# Designing a minibinder for a bacterial mobilization protein

The target is a bacterial mobilization protein, or possibly one domain of it. Its binding site is largely helical and mixes hydrophobic side chains with polar and charged ones.

Target sequence: MRRRAVRIQVWVNNDENARLQASAKKSGLSQEGYIRSLINGYVPKAMPPPDYFALMRELHAIGNNLNQLAAKAHATGHLDRTAFQQEADHLRRAVQQIQQAVTAPEPRTEPQGNPNVHPP

Starting design, a minibinder of 79 residues: SLTVDELLDEQGVEFSEEDRRLALRIAAAIRRRRRREGPLSFYEMADTALDVLRRSGESPSFSRLVNFTLAAVEAFFAQ

This is the structural model for those sequences.
Amino acid sequence: MRRRAVRIQVWVNNDENARLQASAKKSGLSQEGYIRSLINGYVPKAMPPPDYFALMRELHAIGNNLNQLAAKAHATGHLDRTAFQQEADHLRRAVQQIQQAVTAPEPRTEPQGNPNVHPP
Amino acid sequence: SLTVDELLDEQGVEFSEEDRRLALRIAAAIRRRRRREGPLSFYEMADTALDVLRRSGESPSFSRLVNFTLAAVEAFFAQ
Repeated sequence: MRRRAVRIQVWVNNDENARLQASAKKSGLSQEGYIRSLINGYVPKAMPPPDYFALMRELHAIGNNLNQLAAKAHATGHLDRTAFQQEADHLRRAVQQIQQAVTAPEPRTEPQGNPNVHPP
Repeated sequence: SLTVDELLDEQGVEFSEEDRRLALRIAAAIRRRRRREGPLSFYEMADTALDVLRRSGESPSFSRLVNFTLAAVEAFFAQ
């Protein structure tokens, strides 16, 4: 069920559409998300060029946060949905940056199996 | 900023009714593993999702695995 019930429509030319698509992609947002930010008076900044090591560190931090949320949910029987949704948003944005950094066809993403998940 | 639900609605990744059913199967697999092994890390839940997706005949992309894992984890804790 949609949380937003009002639809607006606007015709754009090809140049406007290309600019919107490029701006949204550079910001790591969907087109609708980018437009909504502009309506709210917020201009999303372009994501910096990907740095593989910085991106891997960000993914590790997000994974640790998700693990902490999962551990708390297991212990209490209740998932903090607001915090989970915020970390899920961060993860989706990080995945977008990975896809932008990879110039070859989608690489084979093999899970490393079930490695020891608690390195020192 | 945008919520996870809004991003799911606005992302180019579509979540069909079949995908929702598959996410519920993953949640059920997580529940079975939880009973055997106790509390699971997010990584262990993602590994469970990958196993289910592969058994269903998929070779999921990283983005698809992430989206299914997130949906299945939410469904698992929702009761």

All structures and binding effects here are computational estimates that no experiment has checked. Each mutant is made from, and compared with, the template, meaning the best design so far. Changed positions always belong to the binder.

## 1. Position 45

M to R at position 45, in helix 3, is predicted to impair binding severely. M45 only grazes target A70, and the mutant finds no reliable docking arrangement. So light a contact explains little, though a charge may fit poorly where a hydrophobic side chain sat.

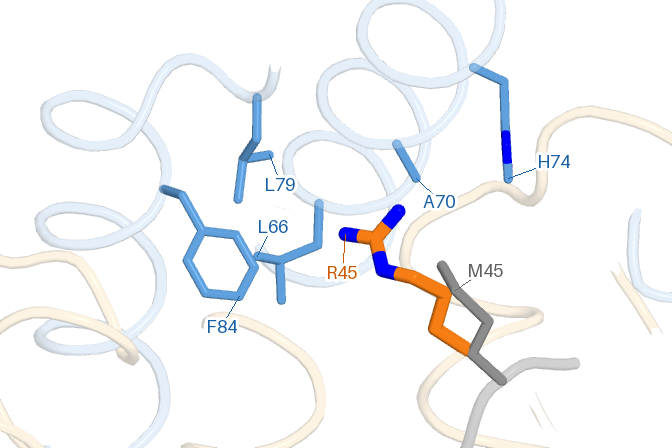
M to R at position 45 near target A70, H74 and F84, with the old side chain gray, the new one orange and target residues blue. In every panel, a dashed line is a polar contact in that particular model; the description keeps to bonds found in a majority of the models.

## 2. Position 39

Predicted affinity decreases sharply with P to T at loop position 39. P39 rests against target H74, whereas the mutant cannot be placed with confidence. Proline's rigid ring may hold the loop in shape for this contact.

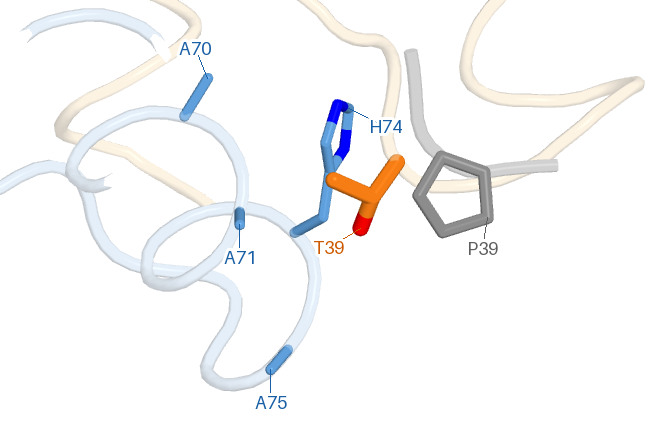
P to T at position 39, with target A70, A71, H74 and A75.

## 3. Position 10

E to L at position 10, in helix 1, leaves predicted affinity about the same. The binder's placement shifts, but neither side chain makes a lasting target contact. The template keeps E10.

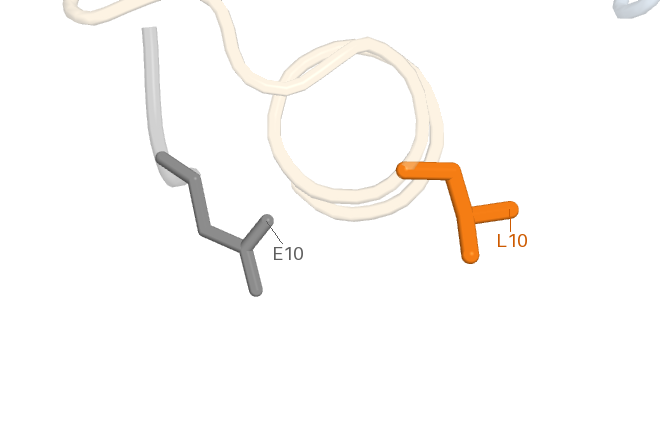
E to L at position 10, with no target residue close enough to show.

## 4. Position 6

Changing E to D at position 6, also in helix 1, is expected to make little difference. The shorter side chain keeps the negative charge, and neither version engages the target consistently, although the binder repositions. E6 stays.

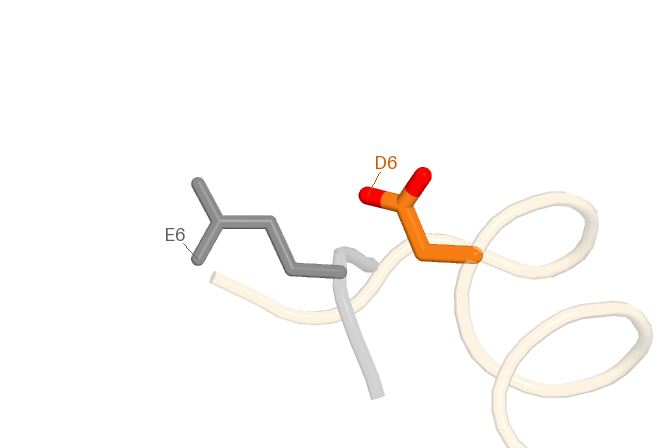
E to D at position 6, with no target residue nearby.

## 5. Position 61

S to Y at loop position 61 is expected to hurt badly. S61 has no persistent target contact, yet the mutant lacks a dependable binding mode. Lost contacts cannot explain this; the bulky ring may crowd the loop leading into helix 4.

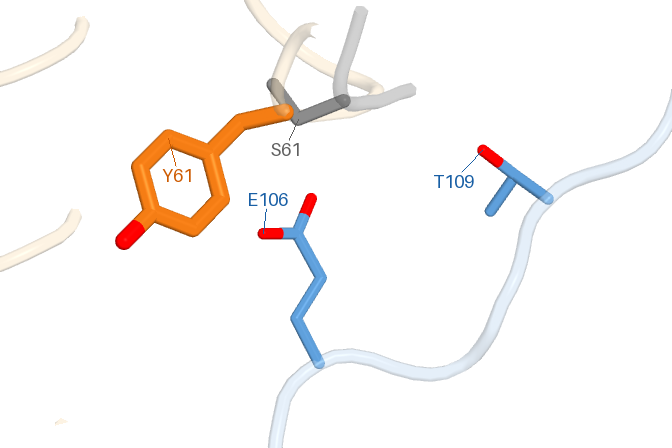
S to Y at position 61, with target E106 and T109.

## 6. Positions 62 and 73

Together, F to V at position 62 and V to E at position 73, both in helix 4, are predicted to impair binding greatly. In the template, F62 lies against target V95 and I98, and V73 against target F84. The mutant has no convincing placement. Either shrinking a hydrophobic side chain or putting a charge beside an aromatic ring could be responsible.

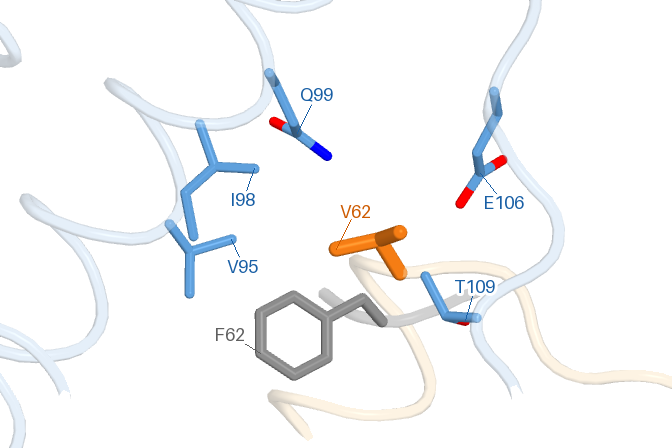
F to V at position 62, with target V95, I98 and Q99.

## 7. Position 62

F to L at position 62 is predicted to improve binding. L62 keeps the contacts F62 made with target V95 and I98 while the binder shifts. Leucine may fit this aliphatic patch more comfortably than a rigid ring does. This mutant becomes the template.

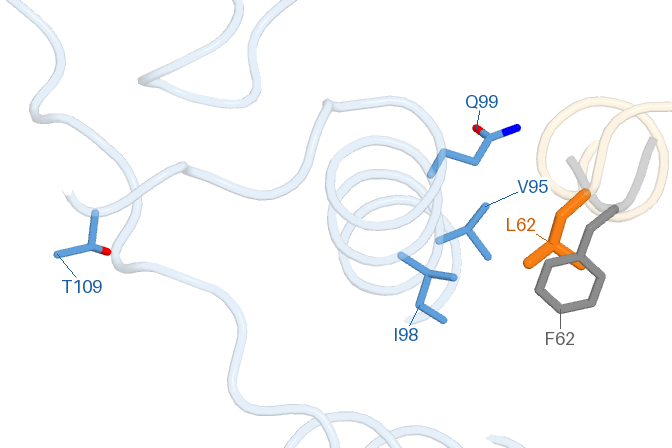
F to L at position 62, with target V95, I98 and Q99.

## 8. Position 43

With Y to V at position 43, in helix 3, predicted affinity decreases steeply. Y43 merely brushes target N67 in this template, though it also met target G63 in the starting design. The mutant does not dock reliably, perhaps because valine has less reach and suits helices poorly.

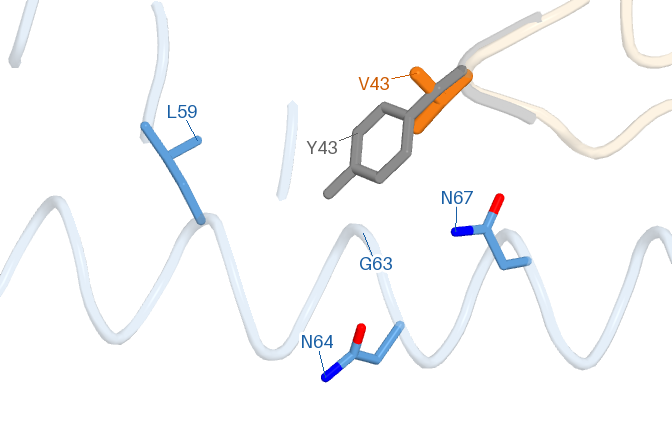
Y to V at position 43, with target G63, N64 and N67.

## 9. Position 34

R to H at position 34, in helix 2, is expected to help. R34 forms a hydrogen bond with target H74, while H34 packs against it. A compact, mostly neutral ring may suit that neighbor better than a long, charged side chain. H34 joins the template.

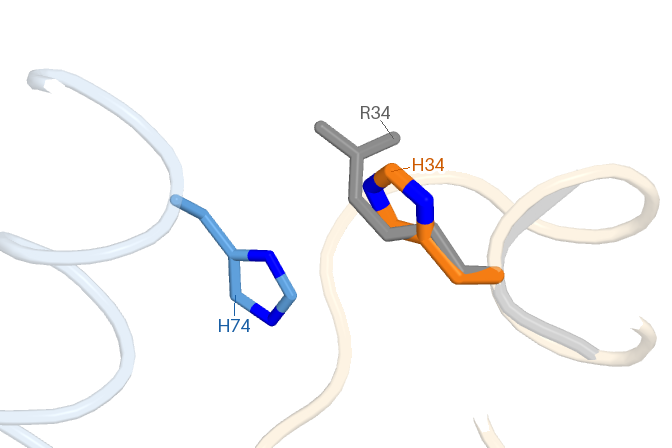
R to H at position 34, with target H74.

## 10. Position 28

Predicted affinity holds roughly level with A to E at position 28, in helix 2. Neither residue touches the target steadily, which may be why the charge is tolerated. The template retains A28.

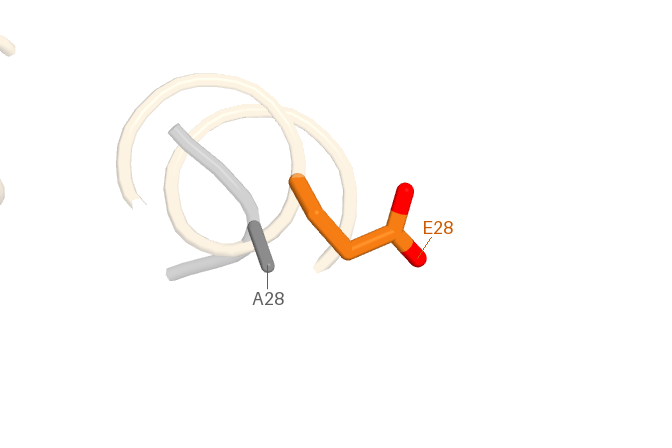
A to E at position 28, with no target residue nearby.

## 11. Positions 42 and 70

Combining F to L at position 42, in helix 3, with L to A at position 70, in helix 4, is expected to hurt greatly. F42 nestles against target L66, N67 and L91, and its backbone hydrogen bonds to that N67. L70 covers target F84, A88 and R92. The mutant's placement is uncertain. Both changes remove hydrophobic bulk from the middle of the interface, but their effects cannot be separated.

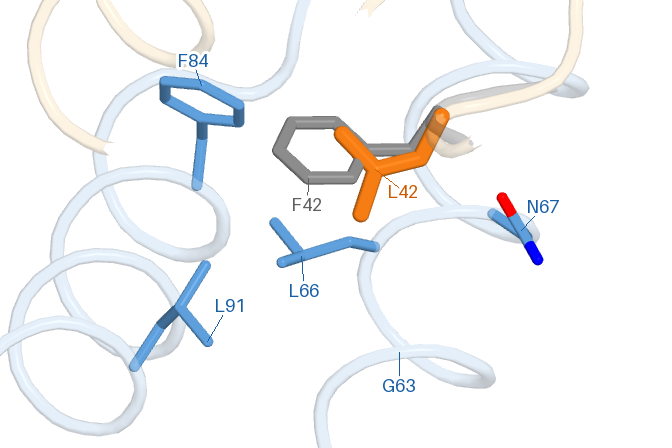
F to L at position 42, with target L66, N67 and L91.

## 12. Position 77

F to S at position 77, in helix 4, is predicted to impair binding heavily. The F77 ring sits against target A73, H74 and L79, and no trustworthy complex emerges without it. Small, polar serine probably leaves this patch uncovered.

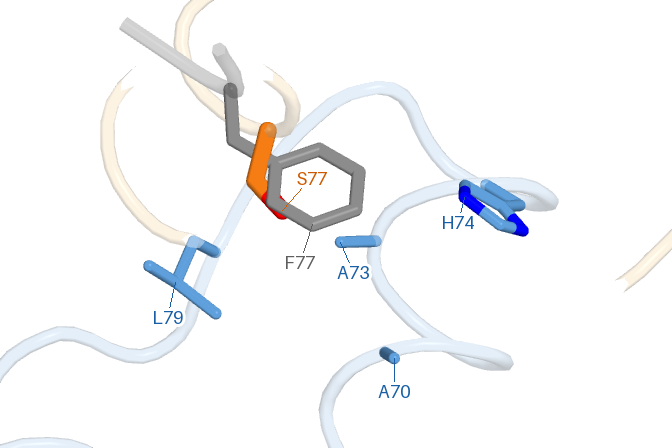
F to S at position 77, with target A70, A73, H74 and L79.

## 13. Positions 12 and 53

Predicted affinity increases with G to D at loop position 12 and L to K at position 53, in helix 3. G12 has no regular target partner, but D12 forms a salt bridge with target R36. Position 53 has no stable target contact before or after.

Elsewhere, binder L2 gains packing with target R81, binder L70 with target L91, and binder Q11 gains a hydrogen bond to target R92. Binder H34 loses target H74, and binder F42 loses target L91. The new charge pair is a plausible contributor, but neither change is tested alone. Both enter the template.

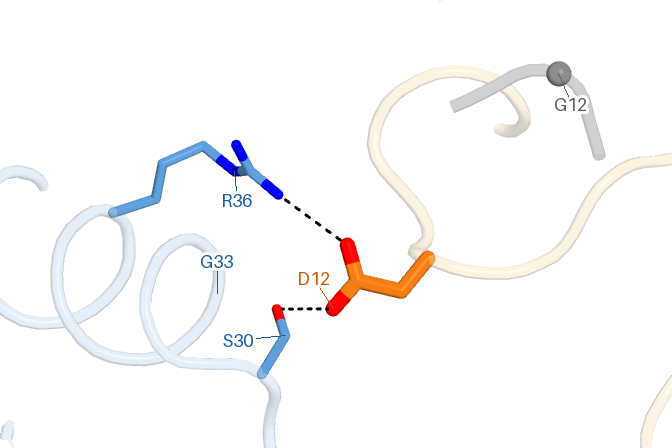
G to D at position 12, with target S30, G33 and R36.

## 14. Position 41

S to A at loop position 41 is expected to be roughly neutral. Both residues just skim target N67, suggesting that the hydroxyl adds little. S41 remains.

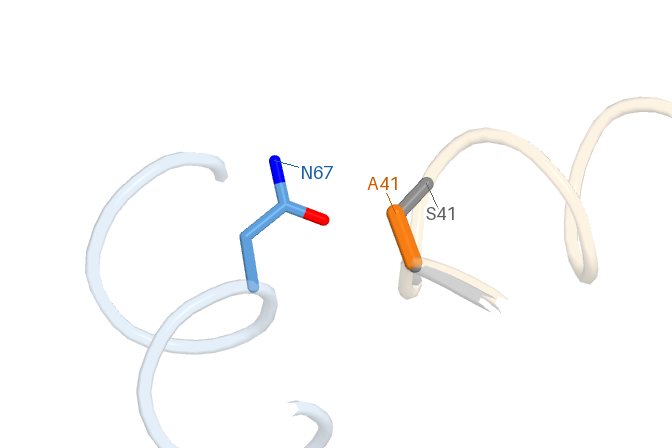
S to A at position 41, with target N67.

## 15. Position 77

Changing F to N at position 77 is expected to hurt severely. F77 now spans target A70, A73, H74 and L79, while the mutant settles into no credible arrangement. As with serine, a smaller polar group seems unable to replace the ring's broad nonpolar surface.

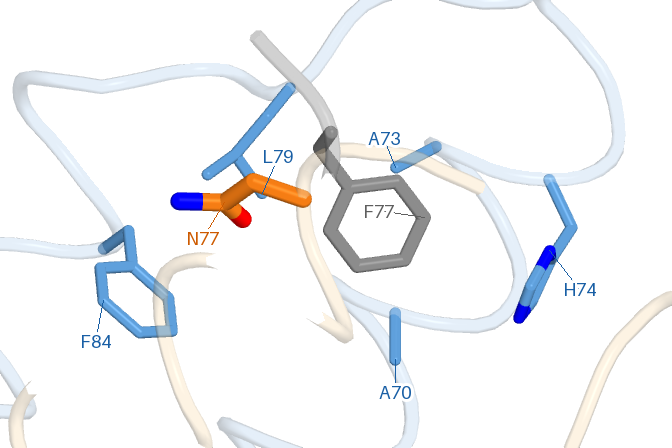
F to N at position 77, with target A70, A73, H74 and L79.

## 16. Positions 39 and 43

Predicted affinity decreases greatly with P to E at position 39 and Y to D at position 43. In the template, P39 leans on target H74, and Y43 lies over target G63 and N67, with a backbone hydrogen bond to the latter. The mutant cannot be docked confidently. Other replacements at each position were costly alone, so losing either ring could matter.

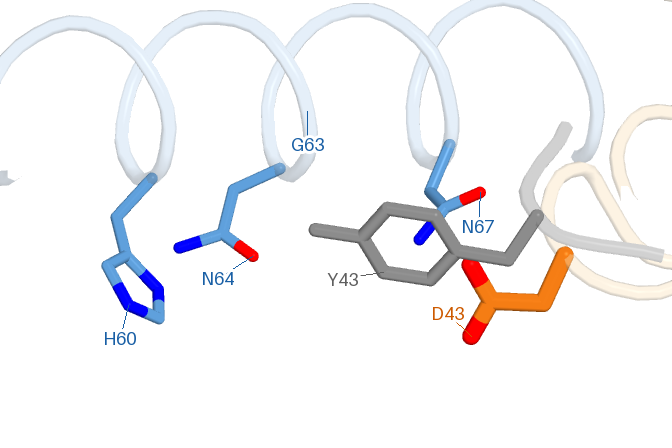
Y to D at position 43, with target H60, G63, N64 and N67.

## 17. Position 40

L to M at loop position 40 has little predicted effect on binding. Both residues hydrogen bond to target H74 through the backbone, an interaction that needs no particular side chain. The template keeps L40.

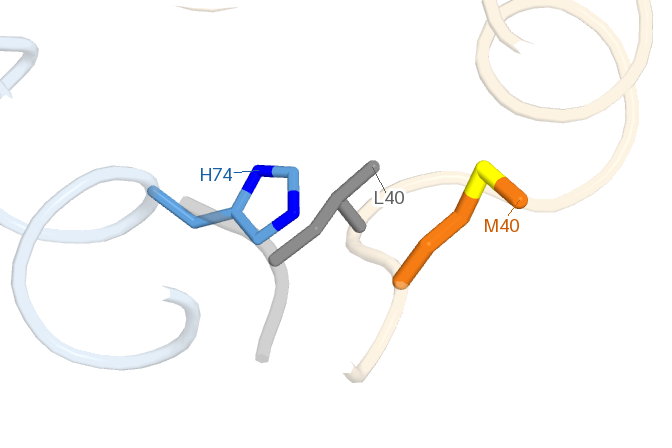
L to M at position 40, with target H74.

## 18. Position 42

F to Y at position 42 is predicted to impair binding greatly. Y42 preserves the packing on target L66 and N67 and the backbone hydrogen bond to the latter. However, the binder shifts, and its Q11 loses the hydrogen bond to target R92. The added hydroxyl may be hard to accommodate on this largely nonpolar surface.

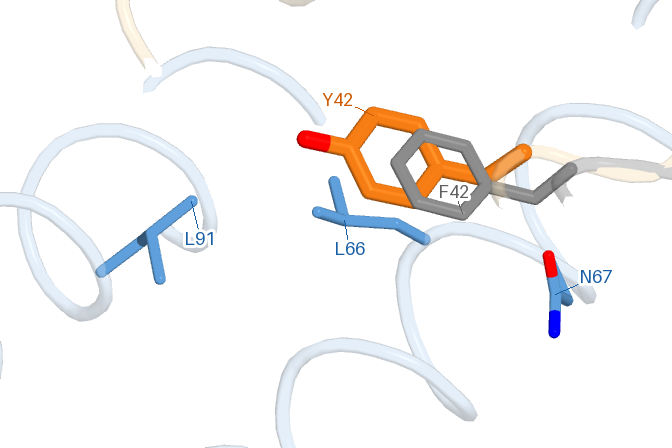
F to Y at position 42, with target L66, N67 and L91.

## The final design

The best design is mutant 13, which carries G to D at position 12, R to H at position 34, L to K at position 53 and F to L at position 62. Its predicted affinity is far higher than the starting design's, and its interface is modeled with confidence.

Final sequence: SLTVDELLDEQDVEFSEEDRRLALRIAAAIRRRHRREGPLSFYEMADTALDVKRRSGESPSLSRLVNFTLAAVEAFFAQ

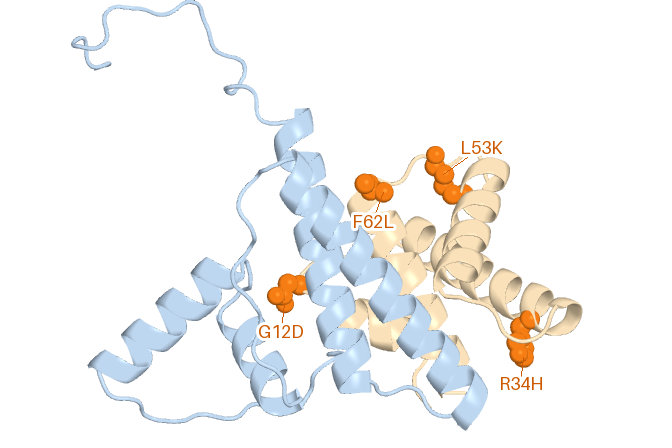
The final complex, with the target pale blue, the binder pale orange and side chains that differ from the start as orange spheres.

## What this target wants

The predictions favor a hydrophobic face on binder helix 4: L62 against target V95, V66 against target L91, L70 and V73 against target F84, and F77 over target A70, A73, H74 and L79. Leucine is preferred to phenylalanine at position 62. In helix 3, the aromatic F42 and Y43 cover the area around target N67. Binder P39, F76 and the L40 backbone meet target H74. Histidine is favored over arginine at position 34, although its contact does not persist.

Around this core, acidic binder residues pair with target arginines: D12 with R36, and E10 and E74 with R81. Binder Q11 and N67 hydrogen bond to target R92, and binder S63 to target Q99, though these polar contacts are not tested individually.

The changes tried at positions 6, 10, 28, 40 and 41 are tolerated. The predictions argue against small polar residues at position 77, tyrosine at 42 or 61, arginine at 45, and giving up P39 or Y43.